The target is a bacterial plasmid stabilization protein. Its binding site combines an N-terminal loop, a helical surface of mixed hydrophobic and charged residues, and one strand residue.

Target sequence: MSPRQIDVHPEAVAEARAAAQWYRERSALATDAFLAELDRAVERITENPEMYPRYVRGTRRYLLQRFPFYLVYREVSGKLEVVAIAHGRRKPGYWKRRIA

The binder is an antibody Fv, numbered sequentially along its heavy (HC) and light (LC) chains. Residues without a chain label belong to the target.

Starting design: VH: EVQLVESGGGVVQPGGSLRLSCAASGFTVGSYSMHWVRQAPGKGLEWVSVILNGSSNSYYADSVKGRFSISRDDSKNSLYLQMNSLRTEDTALYYCAKSLHGRYFLYLDGGFGMDVWGQGTTVTVSS VL: QSVLTQPPSASGTPGQRVTISCSGSSSNIGGNDVNWYQQLPGTAPKLLIYSNNKRPSGVPDRFSGSKSGTSASLAISGLQSEDEADYYCAALDGNFVLVFGGGTKLTVL

Predicted starting complex, target first:
Amino acid sequence: MSPRQIDVHPEAVAEARAAAQWYRERSALATDAFLAELDRAVERITENPEMYPRYVRGTRRYLLQRFPFYLVYREVSGKLEVVAIAHGRRKPGYWKRRIA
Amino acid sequence: EVQLVESGGGVVQPGGSLRLSCAASGFTVGSYSMHWVRQAPGKGLEWVSVILNGSSNSYYADSVKGRFSISRDDSKNSLYLQMNSLRTEDTALYYCAKSLHGRYFLYLDGGFGMDVWGQGTTVTVSS
Amino acid sequence: QSVLTQPPSASGTPGQRVTISCSGSSSNIGGNDVNWYQQLPGTAPKLLIYSNNKRPSGVPDRFSGSKSGTSASLAISGLQSEDEADYYCAALDGNFVLVFGGGTKLTVL
């Protein structure tokens, strides 16, 4: 079977990049660990996309273990999409316009 | 044993189209970010495009945006560059290259070195 | 004009240390890691340094990289005649594009 495809919304890519830059200013080890957990999250989502809790508007979310971020993702036309890489302090659902 | 071989270069008139291919062996093309980089005769390296591992996410240099399209076919273990509306300044040796790491978000940290390169295929755009 | 600025040439004699600079901005080197490539005449580029200062397997430790602010530097100690090549820095720039420096032709005298 072909691996499942996953796309990351451009604004979610920007969120991940901003967070990575914030960590880089403080610790290279934390930056590497943050990016590794994001990559692990994408891997786990693509392996079992239905395993993680449902969220709003047909999405699901995956919480990182060691960082205060979660991935909001959905499936559209057989393809997975990460809609947001959100800091836990952000207002829930701030990303809703990315899927409208 | 890891190898990339480009093909599909040639001579084409301005405004024409050409499709480049890059055949990979020794690794799975879908597991890495894959790049096109070009070098005009006697000039430096110019990055053209990337397609990220495990996704259809792609990015382009401003000089080619809207004219070029990067893609891959996992069943053929191959990378492609569709070049439309070609201009004389697109004349170059075109390389395909593989990222060092197969991680999606590590690209965002700029840790993606391109560790395997092909030998290139020549594109000449002239009347 | 390249987004990343390198001197167009550099030179040294065997055994010397040579430094090649790469100057950028906050939108590229200031926020992203720098990679370096060596290109021998008539060949494809070879990855020399990644993540600012890391060497791939097979690259000797006389090649070293560093980054400070919006600038990066490649140092070659114990210069050898086979080091004569073109050297390019590269980094991500804004909007997730990769940019190269204009290249530095290193001559070993």
């Amino acid at each position: 079977m072909s691996p499942r495809q996953i796309d990351v919304h451009p604004e979610a890519v920007a969120e991940a990049r901003a967070a990575a830059q914030w960590y880089r200013e403080r610790s290279a080890l934390a930056t590497d660990a943050f990016l590794a957990e994001l990559d692990r999250a994408v891997e786990r989502i693509t392996e079992n996309p239905e395993m993680y809790p449902r969220y709003v508007r047909g999405t699901r979310r995956y919480l990182l273990q060691r960082f205060p971020f979660y991935l909001v993702y959905r499936e559209v036309s057989g393809k997975l999409e990460v809609v947001a890489i959100a800091h836990g302090r952000r207002k829930p659902g701030y990303w809703k316009r990315r899927i409208a | 044993e890891v190898q990339l071989v480009e093909s599909g270069g040639g001579v084409v008139q301005p405004g024409g189209s050409l499709r480049l291919s890059c055949a990979a062996s020794g690794f799975t093309v879908g597991s890495y970010s894959m790049h096109w980089v070009r070098q005009a005769p006697g000039k430096g390296l110019e990055w053209v495009s990337v397609i990220l591992n495990g996704s259809s996410n792609s990015y382009y240099a401003d000089s080619v945006k809207g004219r070029f399209s990067i893609s891959r076919d996992d069943s053929k273990n191959s990378l492609y560059l569709q070049m439309n509306s070609l201009r004389t300044e697109d004349t170059a040796l075109y390389y395909c290259a593989k990222s060092l790491h197969g991680r999606y978000f590590l690209y965002l940290d700029g840790g993606f070195g391109m560790d395997v390169w092909g030998q290139g295929t020549t594109v000449t755009v002239s009347s | 004009q390249s987004v990343l600025t390198q001197p167009p040439s550099a030179s040294g004699t065997p055994g010397q240390r040579v430094t090649i600079s790469c100057s950028g901005s906050s939108s590229n080197i200031g926020g992203n890691d720098v990679n370096w490539y060596q290109q021998l005449p008539g060949t494809a580029p070879k990855l020399l340094i990644y993540s600012n200062n890391k060497r791939p397997s097979g690259v000797p430790d006389r090649f070293s990289g560093s980054k400070s602010g919006t600038s990066a530097s490649l140092a070659i100690s114990g210069l050898q005649s086979e080091d004569e090549a073109d050297y390019y820095c590269a980094a991500l720039d804004g909007n997730f594009v990769l940019v190269f420096g204009g290249g530095t032709k290193l001559t070993v005298l």

All structures and binding outcomes here come from computation, not measurement.

## Candidate 1

HC Ser56Thr + HC Asp109Glu + LC Asp33Tyr is predicted to make the binder far more potent at binding than the starting design. HC Asp109 pairs with Arg24 but lies near the like-charged Asp32. The longer glutamate bridges both Arg17 and Arg24 and plausibly escapes that repulsion, while LC Tyr33 hydrogen-bonds to Arg24. The pose shifts, and CDR-H2 loses its bonds to Ile6, Asp7 and Val8. This candidate becomes the template, the design on which further substitutions are made.

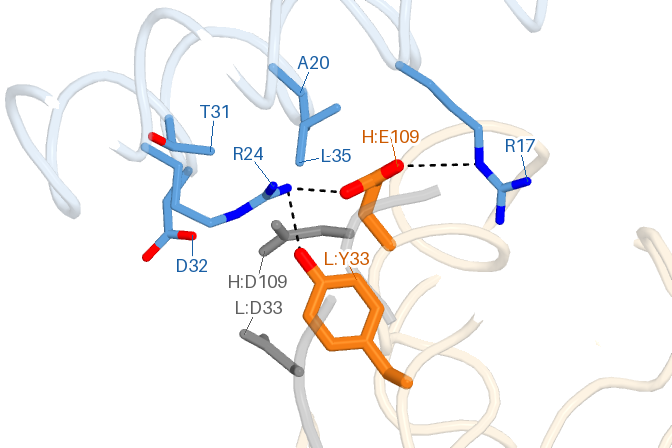
HC Asp109Glu + LC Asp33Tyr near Arg17, Arg24 and Asp32, with old side chains gray, new ones orange and target residues blue. Dashes in these pictures mark polar contacts in a single prediction; the text goes by what most predictions agree on, which may be fewer bonds.

## Candidate 2

With HC Gly54Tyr + HC Thr56Leu + LC Tyr33Asp, predicted binding weakens sharply. In the template, both HC positions graze the N-terminal loop, and LC Tyr33 bonds to Arg24. Larger side chains might crowd the loop, but the complex cannot be modelled reliably enough to tell.

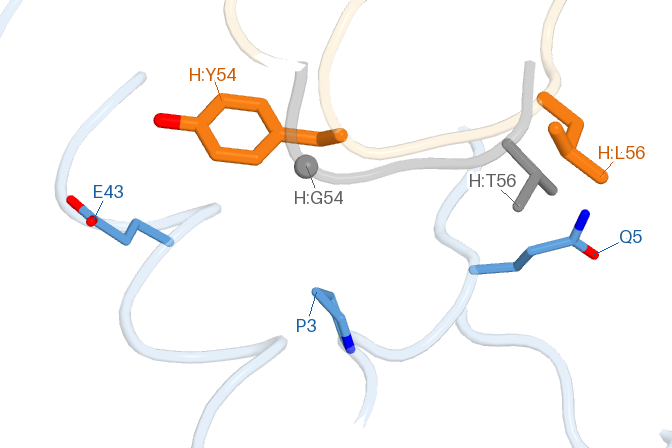
HC Gly54Tyr + HC Thr56Leu near Pro3 and Gln5.

## Candidate 3

Carrying HC Glu109Leu + LC Gly94Asp, the binder is expected to attach less firmly. Leucine packs against Ala20 and Leu35 but gives up both arginine salt bridges. LC Asp94 gains one with Arg17, yet in the shifted pose HC Leu106 leaves Leu35 and Ala36. The losses apparently outweigh the gains.

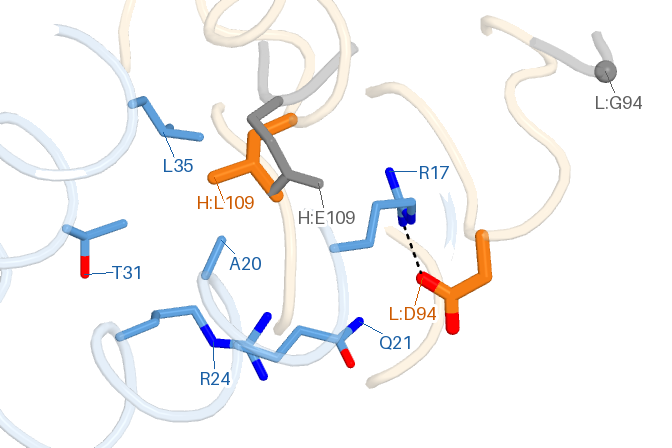
HC Glu109Leu + LC Gly94Asp near Arg17, Ala20, Arg24 and Leu35.

## Candidate 4

Here HC Thr56Ser + HC Tyr104Lys + HC Leu108Pro + LC Tyr33Asp is examined. Modelled binding is greatly diminished. HC Lys104 lies against Asp39, abandoning the tyrosine's contacts with Ile6 and Val8, and HC Pro108 loses a backbone hydrogen bond to Arg17. New polar contacts from HC Ser56 to Asp7 and LC Asp33 to Arg24 do not appear to compensate.

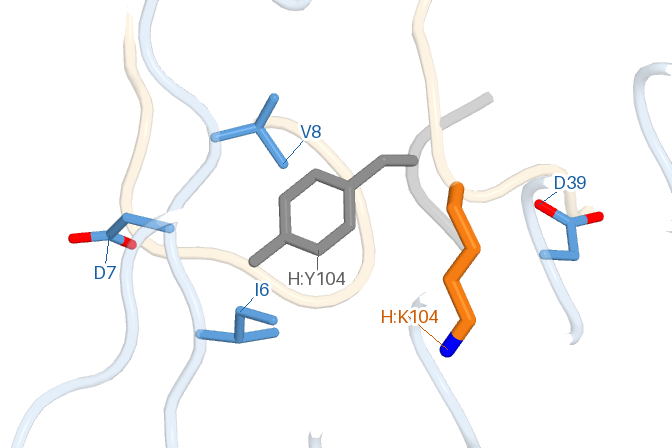
HC Tyr104Lys near Ile6, Val8 and Asp39.

## Candidate 5

With the template as the baseline, HC His101Ser + HC Arg103Gly + LC Gly31Ser + LC Asn32Asp raises predicted affinity. LC Asp32 turns a hydrogen bond with Arg17 into a salt bridge, one possible source of the gain. HC Gly103 sheds the arginine's packing against Asp39 and Glu43, and the other two positions make little or no contact. All four substitutions enter the template.

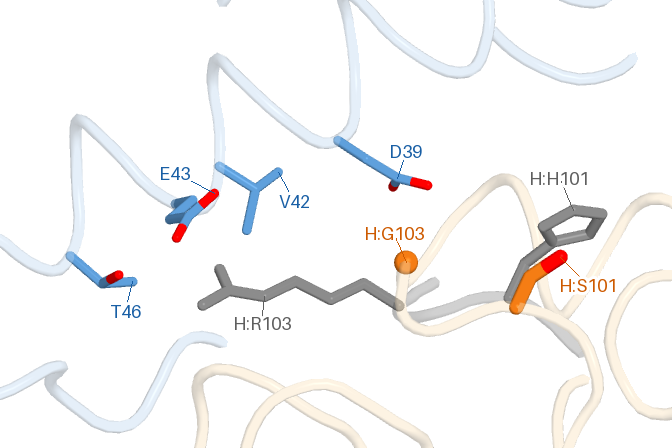
HC Arg103Gly + HC His101Ser, with Asp39 and Glu43.

## Candidate 6

HC Gly103Arg + HC Glu109Ala is predicted to leave the binder far less potent at binding than the template. Arginine regains contact with Asp39, but alanine cannot bridge Arg17 and Arg24 and hardly reaches Leu35. The pose shifts, and LC Tyr33 loses its bond to Arg24. A side chain offering neither charge nor bulk probably serves HC position 109 poorly.

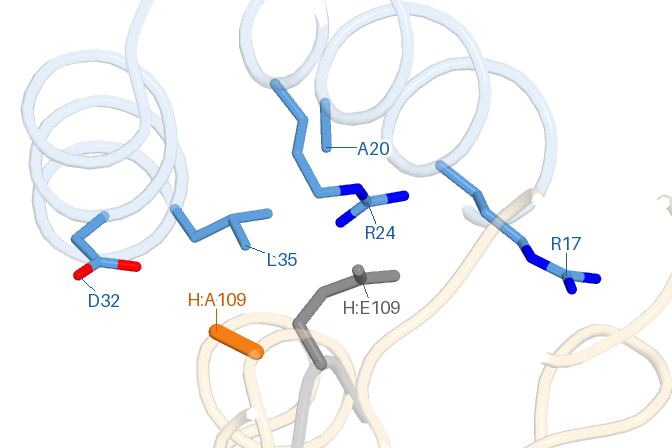
HC Glu109Ala near Arg17, Arg24 and Leu35.

## Candidate 7

With HC Ser55Asp + HC Phe105Trp, computed binding weakens greatly. HC Ser55 only brushes Arg4, whereas HC Phe105 sits in a mostly hydrophobic pocket formed by Val8, Ala16, Leu38, Asp39, Val42 and Ile85. Tryptophan may be too large for it, although no dependable structure emerges to confirm this.

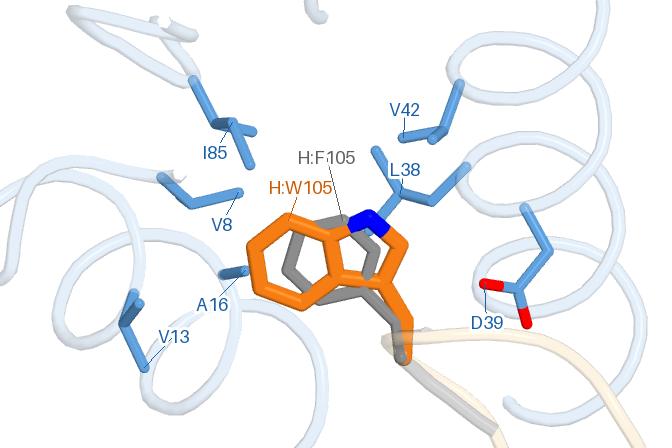
HC Phe105Trp among Val8, Ala16, Leu38, Val42 and Ile85.

## Candidate 8

Carrying HC Tyr104Arg + HC Leu106Lys, the binder is predicted to hold the target less firmly. HC Arg104 exchanges packing against Val8 for contact with Val42 and a bond to the Ile6 backbone. HC Lys106 rests on Ala36 instead of Leu35 and Asp39. Both keep their backbone bonds to Asp39, so poorer hydrophobic contact may be the cost.

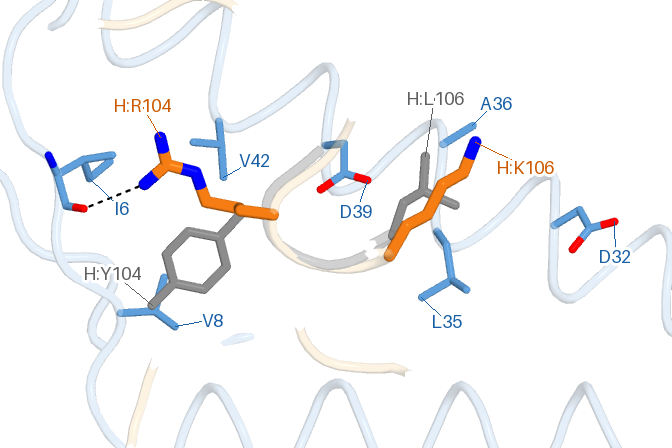
HC Tyr104Arg + HC Leu106Lys near Val8, Leu35, Ala36 and Asp39.

## Candidate 9

Here HC Leu106Lys + HC Glu109Leu is examined. Predicted binding is enhanced, and the pair joins the template. HC Leu109 trades two salt bridges for broader packing across Ala16, Arg17, Ala20 and Leu35, plus a backbone bond to Arg24. HC Lys106 again meets Ala36, and the shifted CDR-H2 forms new bonds to Ile6 and Asp7.

Each substitution also appears in a less favorable candidate (3 or 8), so context seems to matter. The leucine touches more of the helical surface here than in candidate 3.

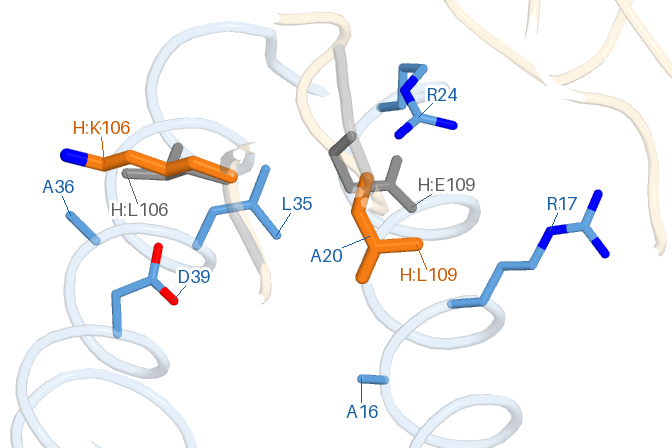
HC Glu109Leu + HC Leu106Lys near Ala16, Arg17, Ala20, Leu35 and Ala36.

## Candidate 10

Relative to the template, HC Asn53Ala + HC Tyr104Phe raises computed affinity. Phenylalanine keeps the Val8 contact and the backbone bond to Asp39, and adds Val13, suggesting that a ring without a hydroxyl suits these valines. HC Lys106 gains Leu35, while HC Ser55 loses its bonds to the loop. HC position 53 has no stable contact before or after, leaving its role unclear. Both substitutions are carried forward.

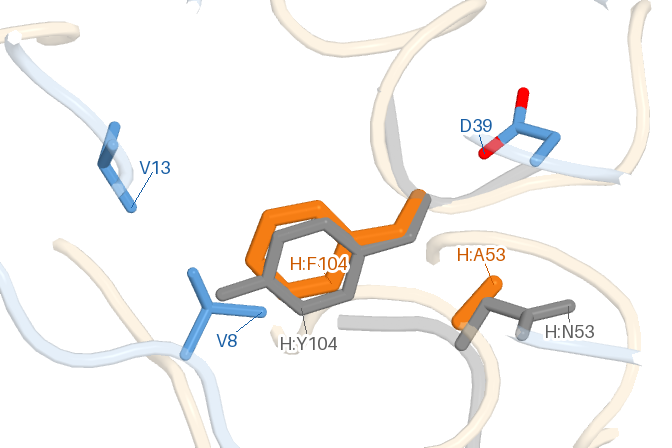
HC Tyr104Phe + HC Asn53Ala, with Val8, Val13 and Asp39.

## Candidate 11

HC Gly103Arg + HC Phe104Lys is expected to render the binder much less potent at binding. HC Arg103 lies against Asp39, and HC Lys104 bonds to the Ile6 backbone but loses Val13. HC Leu109 also withdraws from Ala16 and Arg17, and HC Lys106 from Leu35, which suggests looser packing across CDR-H3.

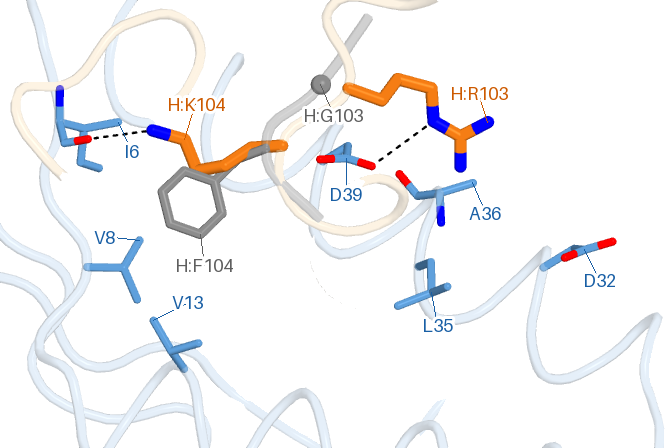
HC Phe104Lys + HC Gly103Arg near Ile6, Val8, Val13 and Asp39.

## Candidate 12

With HC Phe104Arg + LC Tyr33Asp, modelled binding falls steeply. Arginine leaves both valines for Ile6, and aspartate replaces the tyrosine's packing and hydrogen bond at Arg24 with a salt bridge. The added charge pairing seems a poor exchange for the two aromatic rings.

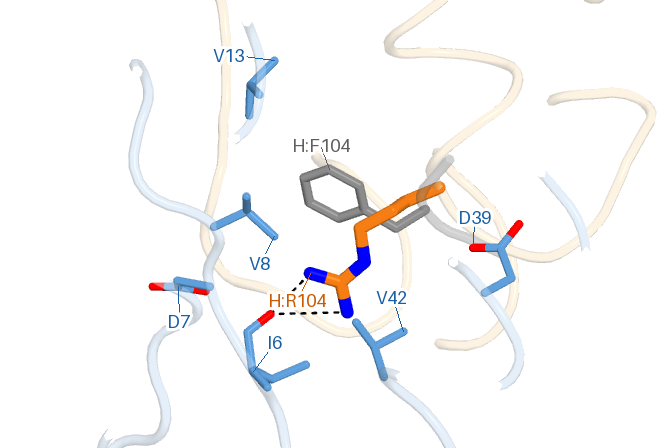
HC Phe104Arg near Ile6, Val8 and Val13.

## Candidate 13

Carrying HC Lys106His + HC Leu108Arg, the binder is expected to attach far less firmly. Histidine adds a hydrogen bond to Asp39 but loses Ala36. HC Arg108 packs against Val13, which leucine only skims, but brings its positive charge close to Arg17. Repulsion may contribute to the altered pose, in which HC Gly54 and HC Thr56 lose their bonds to Ile6 and Asp7.

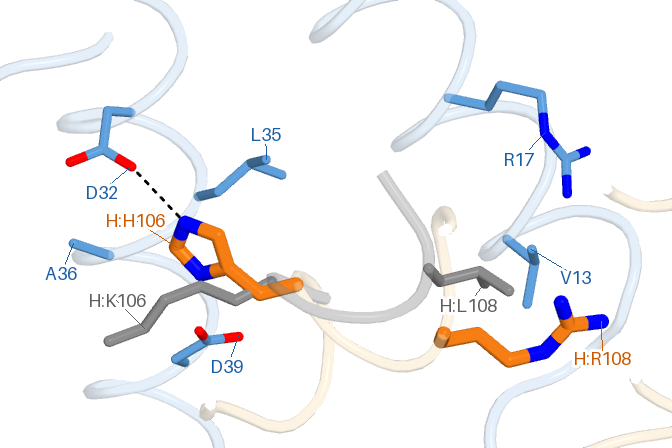
HC Lys106His + HC Leu108Arg near Val13, Arg17 and Asp39.

## Candidate 14

Here HC Tyr59His + LC Tyr33Glu is examined. Predicted binding is strongly diminished. HC position 59 is peripheral with either residue. LC Glu33, despite its complementary charge, loses the tyrosine's hold on Arg24 and merely grazes Arg17. Backbone bonds from LC Ser31 and LC Gly94 to these arginines also disappear, pointing to a loosened light-chain interface.

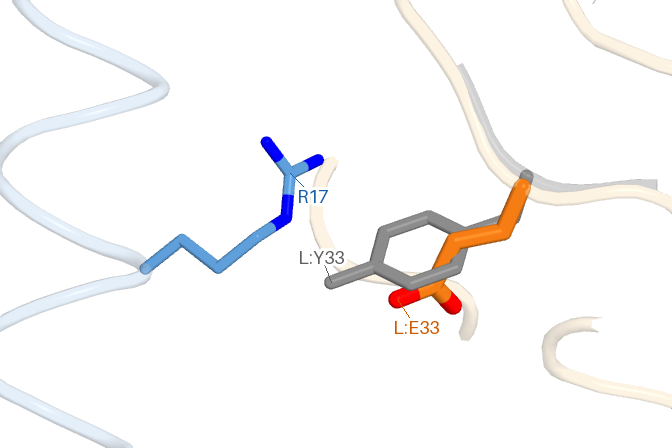
LC Tyr33Glu near Arg17, with the old binder laid onto the new pose.

## Candidate 15

Against the template, HC Phe104Ile + LC Ser31Gly + LC Gly94Asp keeps predicted affinity near baseline. Isoleucine retains the backbone bond to Asp39 but loses the valine contacts. Gains elsewhere may offset this: LC Gly31 adds a backbone bond to Gln21, LC Asp94 replaces a backbone bond to Arg17 with a salt bridge, and HC Ser55 bonds to the loop again. The template is unchanged.

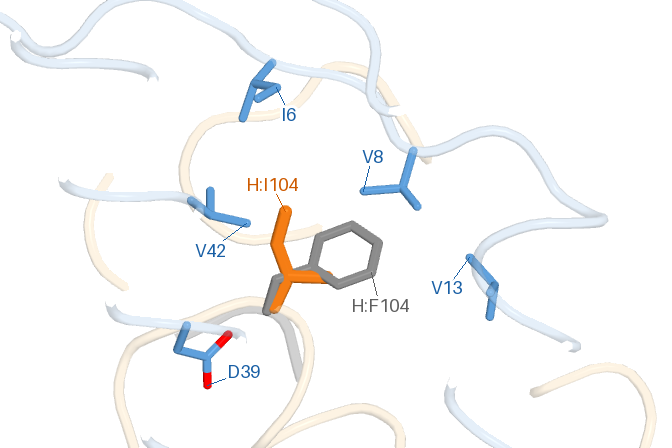
HC Phe104Ile near Val8, Val13 and Asp39.

## Final design and target preferences

Candidate 10 is the best design overall, with predicted binding far stronger than that of the starting design. It accumulates the substitutions of candidates 1, 5, 9 and 10.

Final design: VH: EVQLVESGGGVVQPGGSLRLSCAASGFTVGSYSMHWVRQAPGKGLEWVSVILAGSTNSYYADSVKGRFSISRDDSKNSLYLQMNSLRTEDTALYYCAKSLSGGFFKYLLGGFGMDVWGQGTTVTVSS VL: QSVLTQPPSASGTPGQRVTISCSGSSSNIGSDYVNWYQQLPGTAPKLLIYSNNKRPSGVPDRFSGSKSGTSASLAISGLQSEDEADYYCAALDGNFVLVFGGGTKLTVL

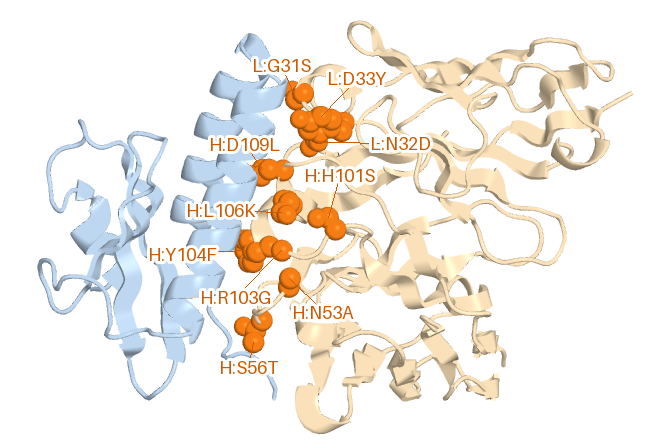
The final complex, with the target pale blue, the binder pale orange and side chains that differ from the start as orange spheres.

No substitution is tested alone, so individual preferences are inferred. The predictions favor a largely hydrophobic CDR-H3, with HC Phe105 in the pocket around Leu38, Val42 and Ile85, and HC Phe104 over Val8 and Val13. The backbone of HC positions 104 to 106 bonds to Asp39. HC position 109 appears to need reach, either as glutamate bridging the two arginines or, better when paired with HC Lys106, as leucine covering Ala16, Ala20 and Leu35.

Around this core, the predictions favor LC Tyr33 against Arg24, with small residues at HC positions 54 and 56 bonding to the N-terminal loop. They disfavor combinations that place lysine or arginine at HC 104, tryptophan at HC 105, proline or arginine at HC 108, alanine at HC 109 or an acid at LC 33, or that restore HC Arg103. An extra salt bridge is not expected to improve binding reliably when it costs aromatic packing.